Biochemist: What surface does this nanobody cover on its target, an HTH hxlR-type domain-containing protein from Bacillales?

The target: MNQAVQLVNITRDLSGKWMIPILLNVESSGGRFTPLKNALQIAPSRLSDNLIVMCTAGLIQQQSPFERNHPLLPEYKLTEKGLFMKEAALVLSHSEEQLNKGFLAGKAWNWPVLIALYYEYHEFNSIRRLLDKPTPRIISTRLNQLHNQELVEKELISKPRPKFNYLLSKEARPILQMTNQNLSGLFI

The starting nanobody: EVQLLESGGGEVQPGGSLRLSCAASGFTFSSYIMSWYRQAPGKQREWVSTIFPLGSTGYAESVKGRFTISRDNAKNTLYLQMSSLRAEDTAVYYCAAKSPSRLSINLGDESAIDYWGQGTLVTVKP

Here is the predicted structure of the unmutated complex.
């Protein structure tokens, strides 16, 4: 698997409103449902759904009754895979602070698009082929949103027919270089 | 040649402190998941603590709040700061390294450990 695909996959897996917030807050909340719910200000049904998905993916597991601080209440902890994903989540969170454009991972495909541009996939169809799963409309919407946030630039190419190439902005490029170095370092 | 060389073991009174070190060479230390294990006389080796390349940690329940794992990637060195030591902490302590390509569900799954140190003895006097 080439490095671009590898980073697209991990950033895709970290995407969504609650994945990174849960990964970063499970341990400080003692692995308990209610403290985690309150720390995240998330609806109970939404937290329950996310915890089920994360358990199924092997990122968290429920503690046995003999390991719990309270024998009648469930406690969750990060698995080894979950701690690895938390490491990747910390990389993205640091990069988002540097970019200063809000919680980019909260919308699907923001980070995969930025990764694609860092790896010089500049044409719409080449970005689409790398990402594979999102519709052309989703990719177009994300590119336009990132352009409005000054993270993506458009370049008009006149021949053979008018089209846009997409590039990381001058401001975003060094931060994406740092993001790539830090994420890639996790896979050696 | 890979080497993991533990040091800092010794005798200590109950309630005392020790700092263990593990000097690593022969592999890319900064990318590896590093752990401490211990083996008390007559018992199976048990997991103590793990630290990931960027500093995420896990601890066995028996040592939480008393032990702190850390790493210095520039010096290729793993540390274990042990405090509030008890007689049951008496054991040979081992440094262990594993590649992140061999992740498991449970911290402390020895099956994926790539490299082991020879151990350093910690004795907490009764």
């Amino acid at each position: 698997m080439n490095q671009a695909v590898q980073l697209v996959n991990i950033t895709r897996d970290l995407s969504g409103k609650w994945m990174i917030p849960i990964l970063l807050n499970v341990e400080s909340s003692g692995g308990r449902f209610t403290p985690l719910k309150n720390a995240l200000q998330i609806a109970p049904s939404r937290l329950s759904d996310n915890l089920i998905v994360m358990c199924t993916a092997g990122l968290i597991q429920q503690q046995s009754p003999f390991e719990r601080n309270h024998p009648l209440l469930p406690e969750y902890k990060l698995t080894e895979k979950g701690l690895f994903m938390k490491e990747a989540a910390l990389v993205l969170s640091h990069s988002e602070e540097q970019l200063n454009k809000g919680f980019l991972a909260g919308k699907a495909w923001n980070w995969p698009v930025l990764i694609a541009l860092y790896y010089e996939y500049h044409e719409f169809n080449s970005i689409r082929r790398l990402l594979d799963k999102p519709t052309p409309r989703i990719i177009s919407t994300r590119l336009n949103q990132l352009h409005n946030q000054e993270l993506v630039e458009k370049e008009l190419i006149s021949k053979p027919r008018p089209k846009f190439n997409y590039l990381l902005s001058k401001e975003a490029r060094p931060i994406l270089q740092m993001t790539n170095q830090n994420l890639s370092g996790l896979f050696i | 040649e890979v080497q993991l060389l533990e040091s800092g073991g010794g005798e200590v009174q109950p309630g005392g402190s020790l700092r263990l070190s593990c000097a690593a060479s022969g592999f890319t230390f900064s990318s590896y998941i590093m752990s401490w294990y211990r083996q008390a006389p007559g018992k199976q080796r048990e997991w103590v603590s793990t630290i990931f390349p960027l500093g995420s940690t896990g601890y066995a329940e028996s040592v939480k709040g008393r032990f702190t794992i850390s790493r210095d990637n520039a010096k290729n060195t793993l540390y274990l700061q042990m405090s509030s030591l008890r007689a049951e902490d008496t054991a040979v302590y081992y440094c262990a390294a594993k590649s992140p390509s061999r992740l498991s569900i449970n911290l402390g799954d020895e099956s994926a450990i790539d490299y082991w140190g020879q151990g350093t003895l910690v004795t907490v006097k009764p």

Structural biologist: A largely helical patch, where the target's acidic E80 and E87 flank hydrophobic L83 and F84, plus its C-terminal tail. The binder's CDR3 gathers around E80, CDR2 meets E87, and CDR1 reaches the tail. Numbering is sequential along each chain and follows no antibody scheme. All structures and binding outcomes here are computer predictions, not measurements.

Biochemist: Call the best design so far the parent. In the first round, does the L54K variant bind less well than its parent?

Structural biologist: Yes, far less well, by prediction. In CDR2, L54 lies against target E87 and L186 and hydrogen-bonds to E87 through its backbone. Lysine might seem a good partner for glutamate, but it yields no reliable complex, so leucine's hydrophobic fit probably matters more.

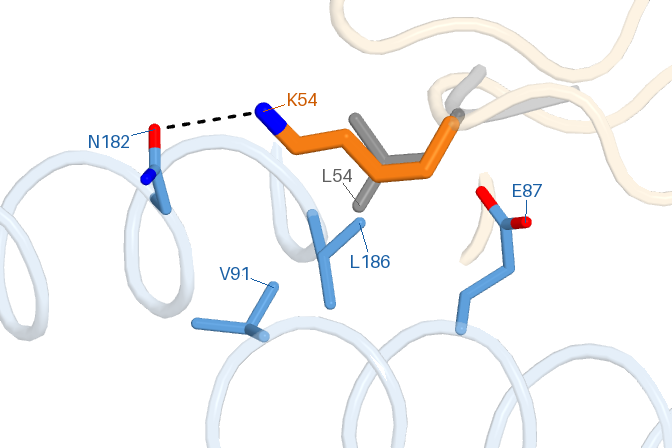
Binder L54K, with the old side chain gray, the new one orange, and target E87, V91, N182 and L186 blue. Each close-up shows one of several predicted models, with close polar atoms joined by dashes; the description keeps to bonds found in a majority of the models.

Biochemist: After L54H, S56R and N106Y, does it bind more or less avidly?

Structural biologist: Much less avidly, the prediction suggests. Binder L54 and S56 both hydrogen-bond to target E87, while N106 only grazes target Q61 and E80. The variant has no convincing placement. I suspect disruption around E87, but cannot separate the three substitutions.

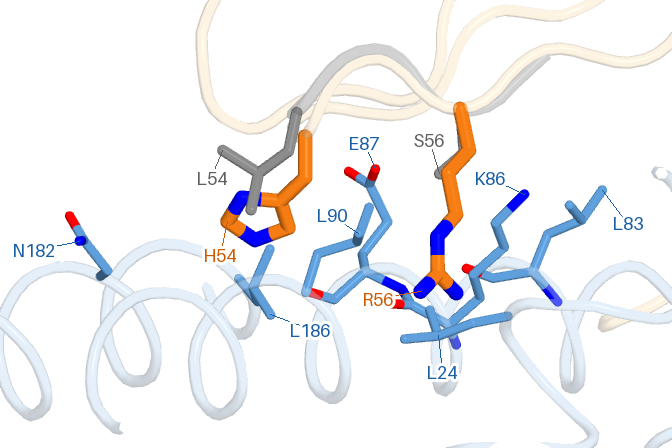
S56R and L54H, overlaid on the parent's pose, with target residues including K86, E87 and L186.

Biochemist: Briefly, what is the expected effect of G58A in the binder?

Structural biologist: It is expected to enhance binding, and is carried forward. This CDR2 glycine has no consistent target contact, whereas alanine brushes target L83. So light a touch explains little; alanine may also steady the backbone.

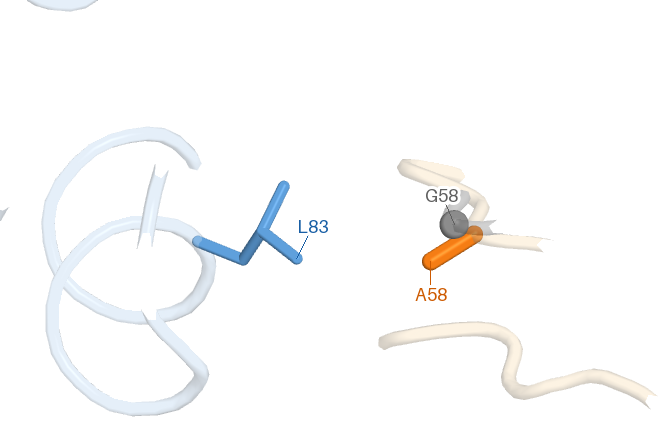
Binder G58A with target L83.

Biochemist: Is binding preserved, improved or reduced following P53I, I105P and N106D?

Structural biologist: Predicted binding is greatly reduced. Binder position 53 goes from glancing contacts to packing against target L186 and a backbone hydrogen bond with E87, and position 106 stays peripheral. But I105's packing against target G58 and T79 fades, and its backbone bond to E80 disappears, as does one between binder S104 and target K81. Proline lacks an amide hydrogen and may well spoil this backbone pairing.

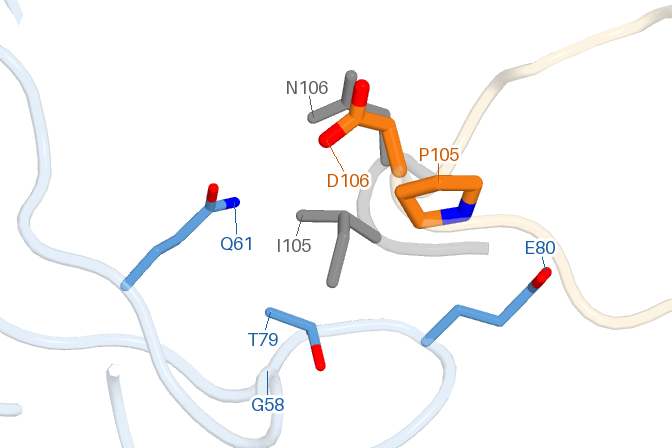
I105P and N106D with target G58, Q61, T79 and E80.

Biochemist: Does the variant with F52K, P53R and K98Q bind less well than the parent?

Structural biologist: Yes, it is predicted to bind far less well. Binder F52 rests on target E80, L83, F84 and E87, P53 makes only slight contact, and K98 forms a salt bridge with E80. No dependable complex emerges. Putting charge on a hydrophobic patch and removing the bridge could both contribute.

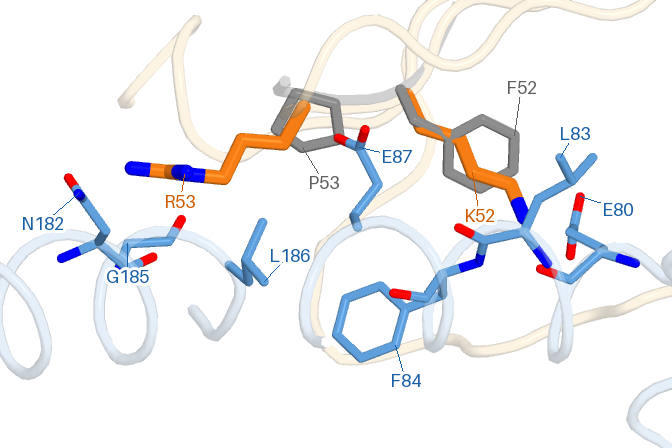
F52K and P53R, overlaid on the parent's pose, with target residues including L83, F84, E87 and L186.

Biochemist: With I33W, is binding tighter or weaker?

Structural biologist: Much weaker, as modelled. I33, in CDR1, makes no stable contact with the target, and the tryptophan variant cannot be placed with confidence. Contacts don't explain this, though the large ring might crowd neighbouring binding loops.

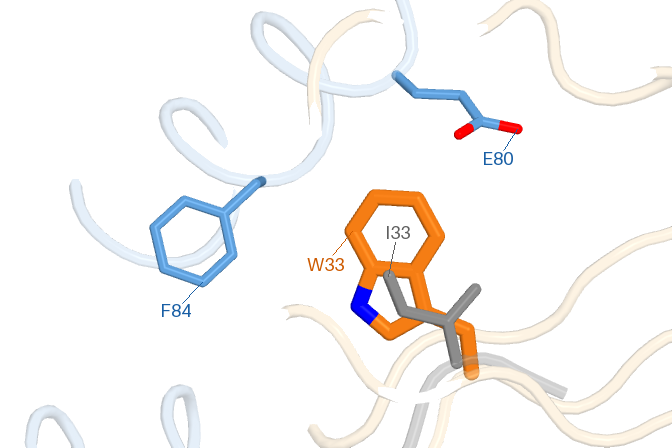
I33W with target E80 and F84.

Biochemist: What should I expect from S56Y?

Structural biologist: Expect sharply diminished binding. The binder's small serine nestles against target E87, hydrogen-bonding through both side chain and backbone. Tyrosine gives no trustworthy arrangement; perhaps its rigid ring neither fits there nor puts its hydroxyl in the same place.

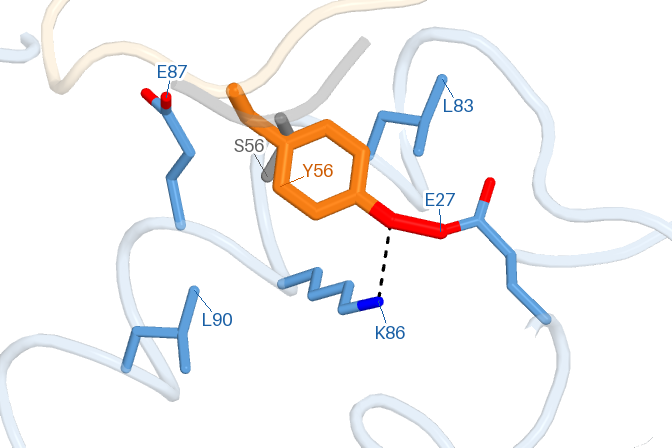
S56Y with target E27, L83, K86, E87 and L90.

Biochemist: Does F52A preserve, improve or reduce binding?

Structural biologist: It reduces predicted binding. Alanine still meets target L83 and E87 but no longer reaches E80 or F84. Elsewhere, binder Y32 and P100 lose target I188, and I105 loses target G58. New contacts, from binder S56 to target L83 and binder N106 to target Q61, apparently don't compensate. The aromatic ring seems to help seat all three loops.

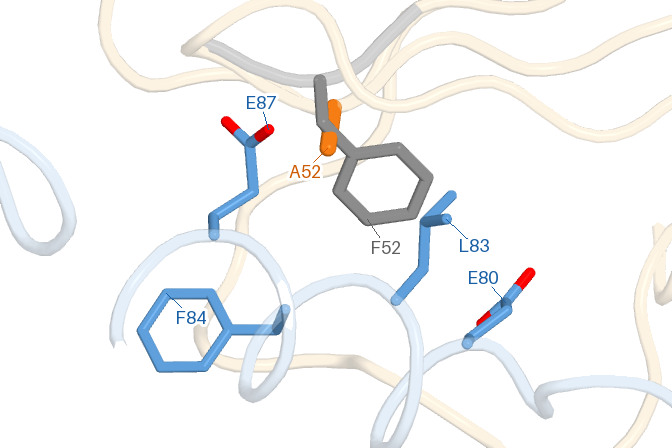
F52A with target E80, L83, F84 and E87.

Biochemist: Does the T57S variant bind less well than the parent?

Structural biologist: No, about as well in the prediction, so the parent stays. Binder T57 skims target E27, and serine skims E27 and L83. Threonine's extra methyl group appears to matter little at this edge.

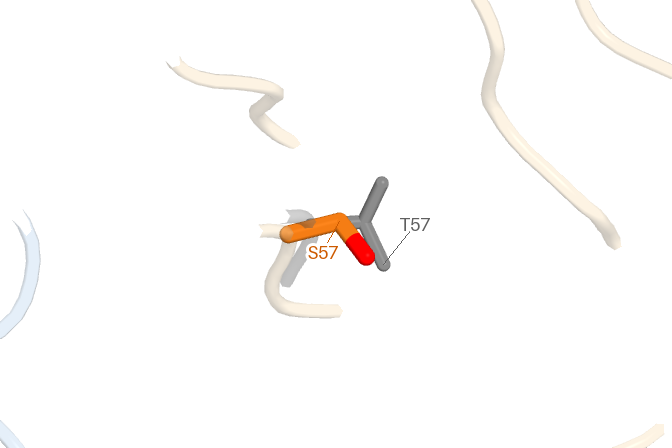
Binder T57S, with no target residue near enough to be drawn.

Biochemist: After Y32V, S56K and N106S, is binding more or less avid?

Structural biologist: Far less avid, computationally. The parent's Y32 leans on target I188, its S56 bonds to E87, and its N106 hardly reaches Q61. Without a credible complex I can't single out one cause, but once again a variant offering E87 a positive charge fares badly.

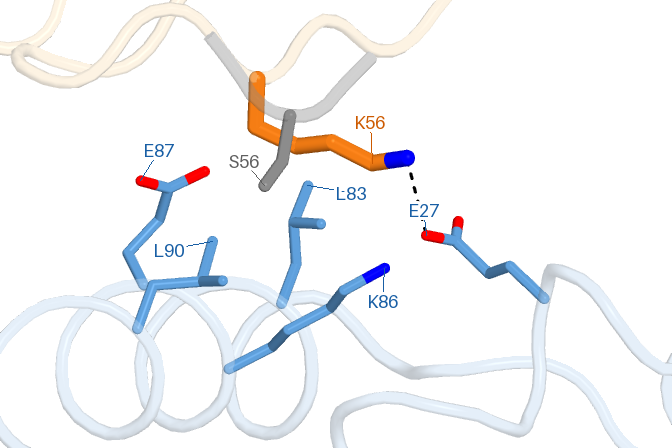
S56K with target E27, L83, K86, E87 and L90.

Biochemist: In short, what is the expected effect of S56M, P100E and I105H?

Structural biologist: Enhanced binding is expected, and all three enter the parent. Binder M56 gives up serine's side-chain hydrogen bond but keeps the backbone bond to target E87 and lies along L83, K86 and E87. Being both flexible and uncharged, it may fit where tyrosine, lysine and arginine seem not to.

Binder P100 sits against target F84 and I188; its replacement, glutamate, contacts F84 and F187 and hydrogen-bonds to the I188 backbone. Binder H105 keeps the T79 contact and E80 backbone bond, trading target G58 for packing and a hydrogen bond with Q61. Binder S31, L54 and S99 also gain contacts with target F187, N182 and I188, respectively, while F52 loses E87. This round alone cannot apportion the credit.

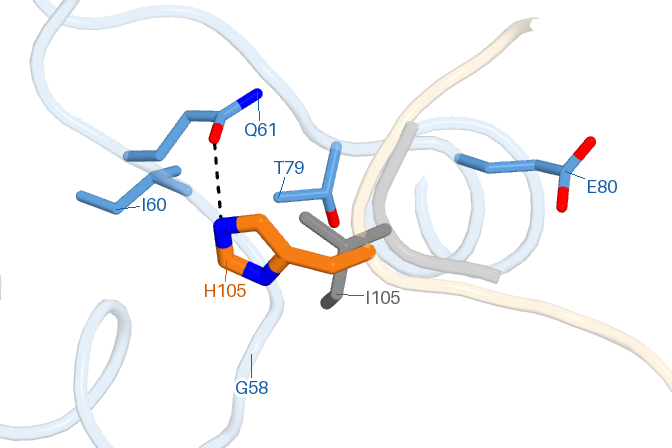
I105H with target G58, I60, Q61, T79 and E80.

Biochemist: On this new parent, is binding preserved, improved or reduced following I33W?

Structural biologist: Greatly reduced again, by prediction. Binder I33 now just brushes target F84, and tryptophan again leaves no reliable binding mode. The same result in two backgrounds suggests there is too little room.

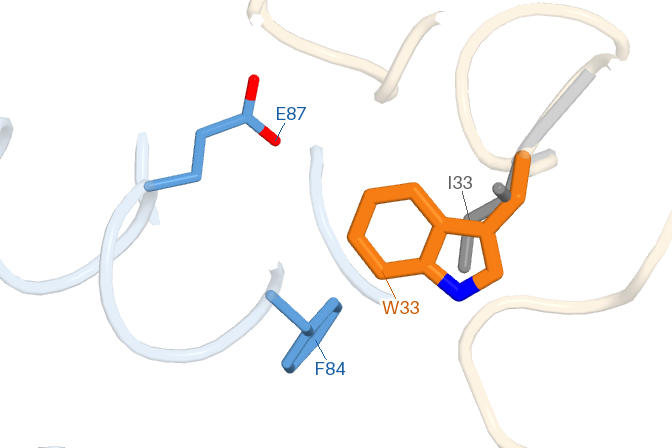
I33W, overlaid on the parent's pose, with target F84 and E87.

Biochemist: Does a variant carrying F52L, K98R and E100G bind less well?

Structural biologist: Yes, its computed binding is far poorer. In the parent, F52 covers target E80, L83 and F84, K98 pairs with E80, and E100 holds F84 and the tail. The variant finds no convincing position. Two substitutions look conservative yet alter shape, and glycine removes a side chain altogether, so any could be responsible.

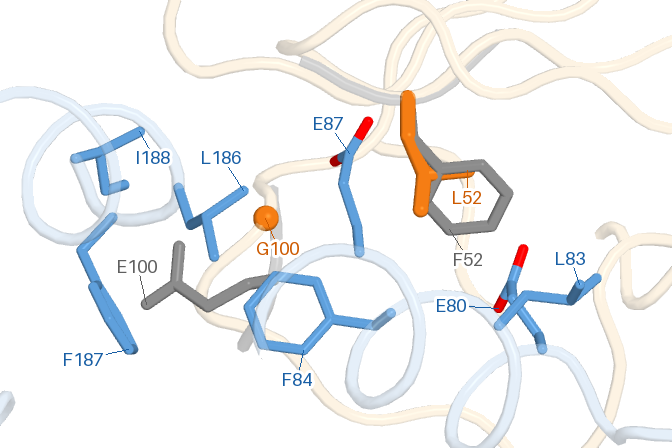
E100G and F52L, overlaid on the parent's pose, with target residues including E80, L83, F84, F187 and I188.

Biochemist: After H105I, does it bind more or less avidly?

Structural biologist: More avidly, the prediction suggests, and this becomes the parent. The restored isoleucine packs against target G58 and T79 and keeps the backbone bond to E80. Binder positions 105 and 106 both lose hydrogen bonds to target Q61, so a snug nonpolar fit seems worth more than those bonds. It also implies that the earlier gain comes from S56M, P100E or both.

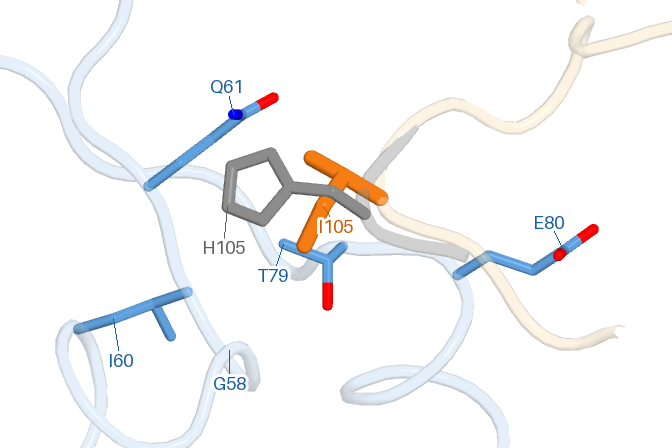
H105I with target G58, I60, Q61, T79 and E80.

Biochemist: What is A58M expected to do to binding?

Structural biologist: It is expected to diminish it severely. Binder A58 lightly touches target L83, and methionine gives no dependable complex. Since alanine outperforms both glycine and methionine, there may be room for a methyl group and little more.

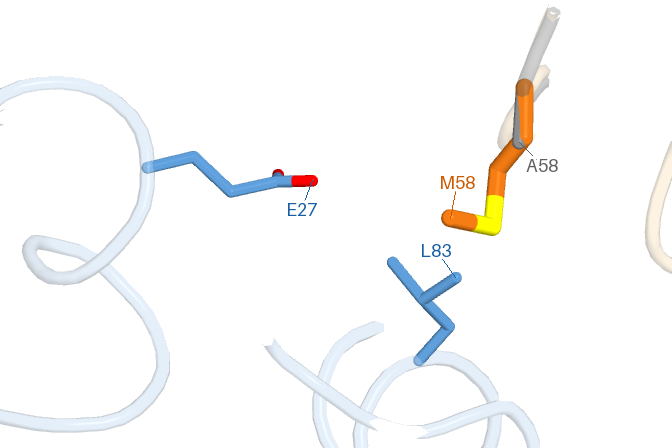
A58M, overlaid on the parent's pose, with target E27 and L83.

Biochemist: Which design comes out best overall?

Structural biologist: The one carrying G58A, S56M and P100E, with isoleucine back at 105. It is predicted to bind far better than the starting nanobody, and its interface is modelled with confidence.

Its sequence: EVQLLESGGGEVQPGGSLRLSCAASGFTFSSYIMSWYRQAPGKQREWVSTIFPLGMTAYAESVKGRFTISRDNAKNTLYLQMSSLRAEDTAVYYCAAKSESRLSINLGDESAIDYWGQGTLVTVKP

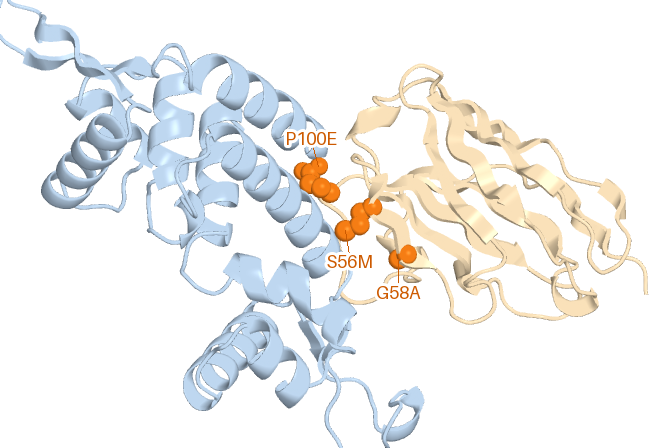
The whole final complex, with the target pale blue, the binder pale orange, and the side chains from S56M, G58A and P100E as orange spheres.

Biochemist: So what does this target want from a binder?

Structural biologist: The predictions favor hydrophobic packing combined with backbone hydrogen bonds. In CDR2, that means aromatic F52 over target L83 and F84, nonpolar L54 against L186, and a flexible, neutral side chain such as methionine at 56, while the backbone of binder residues 54 to 56 bonds to target E87. Alanine suits binder position 58, and 57 accepts threonine or serine.

In CDR3, they favor surrounding target E80 with the K98 salt bridge, S104's hydrogen bonds and the leucines at 103 and 107. Binder S104 and I105 pair backbone to backbone with target K81 and E80, and isoleucine is preferred to histidine at 105. Binder S31, Y32, S99 and E100 hold the target's tail through packing and hydrogen bonds. Several of these assignments rest on modelled contacts, with no single substitution to test them.

The predictions disfavor trimming F52, and adding bulk such as tryptophan at binder position 33, tyrosine at 56 or methionine at 58. Proline at 105 is suspect, though seen only alongside other substitutions. They also argue against adding positive charge to CDR2 simply because target E87 is nearby: every variant that does so has much weaker predicted binding.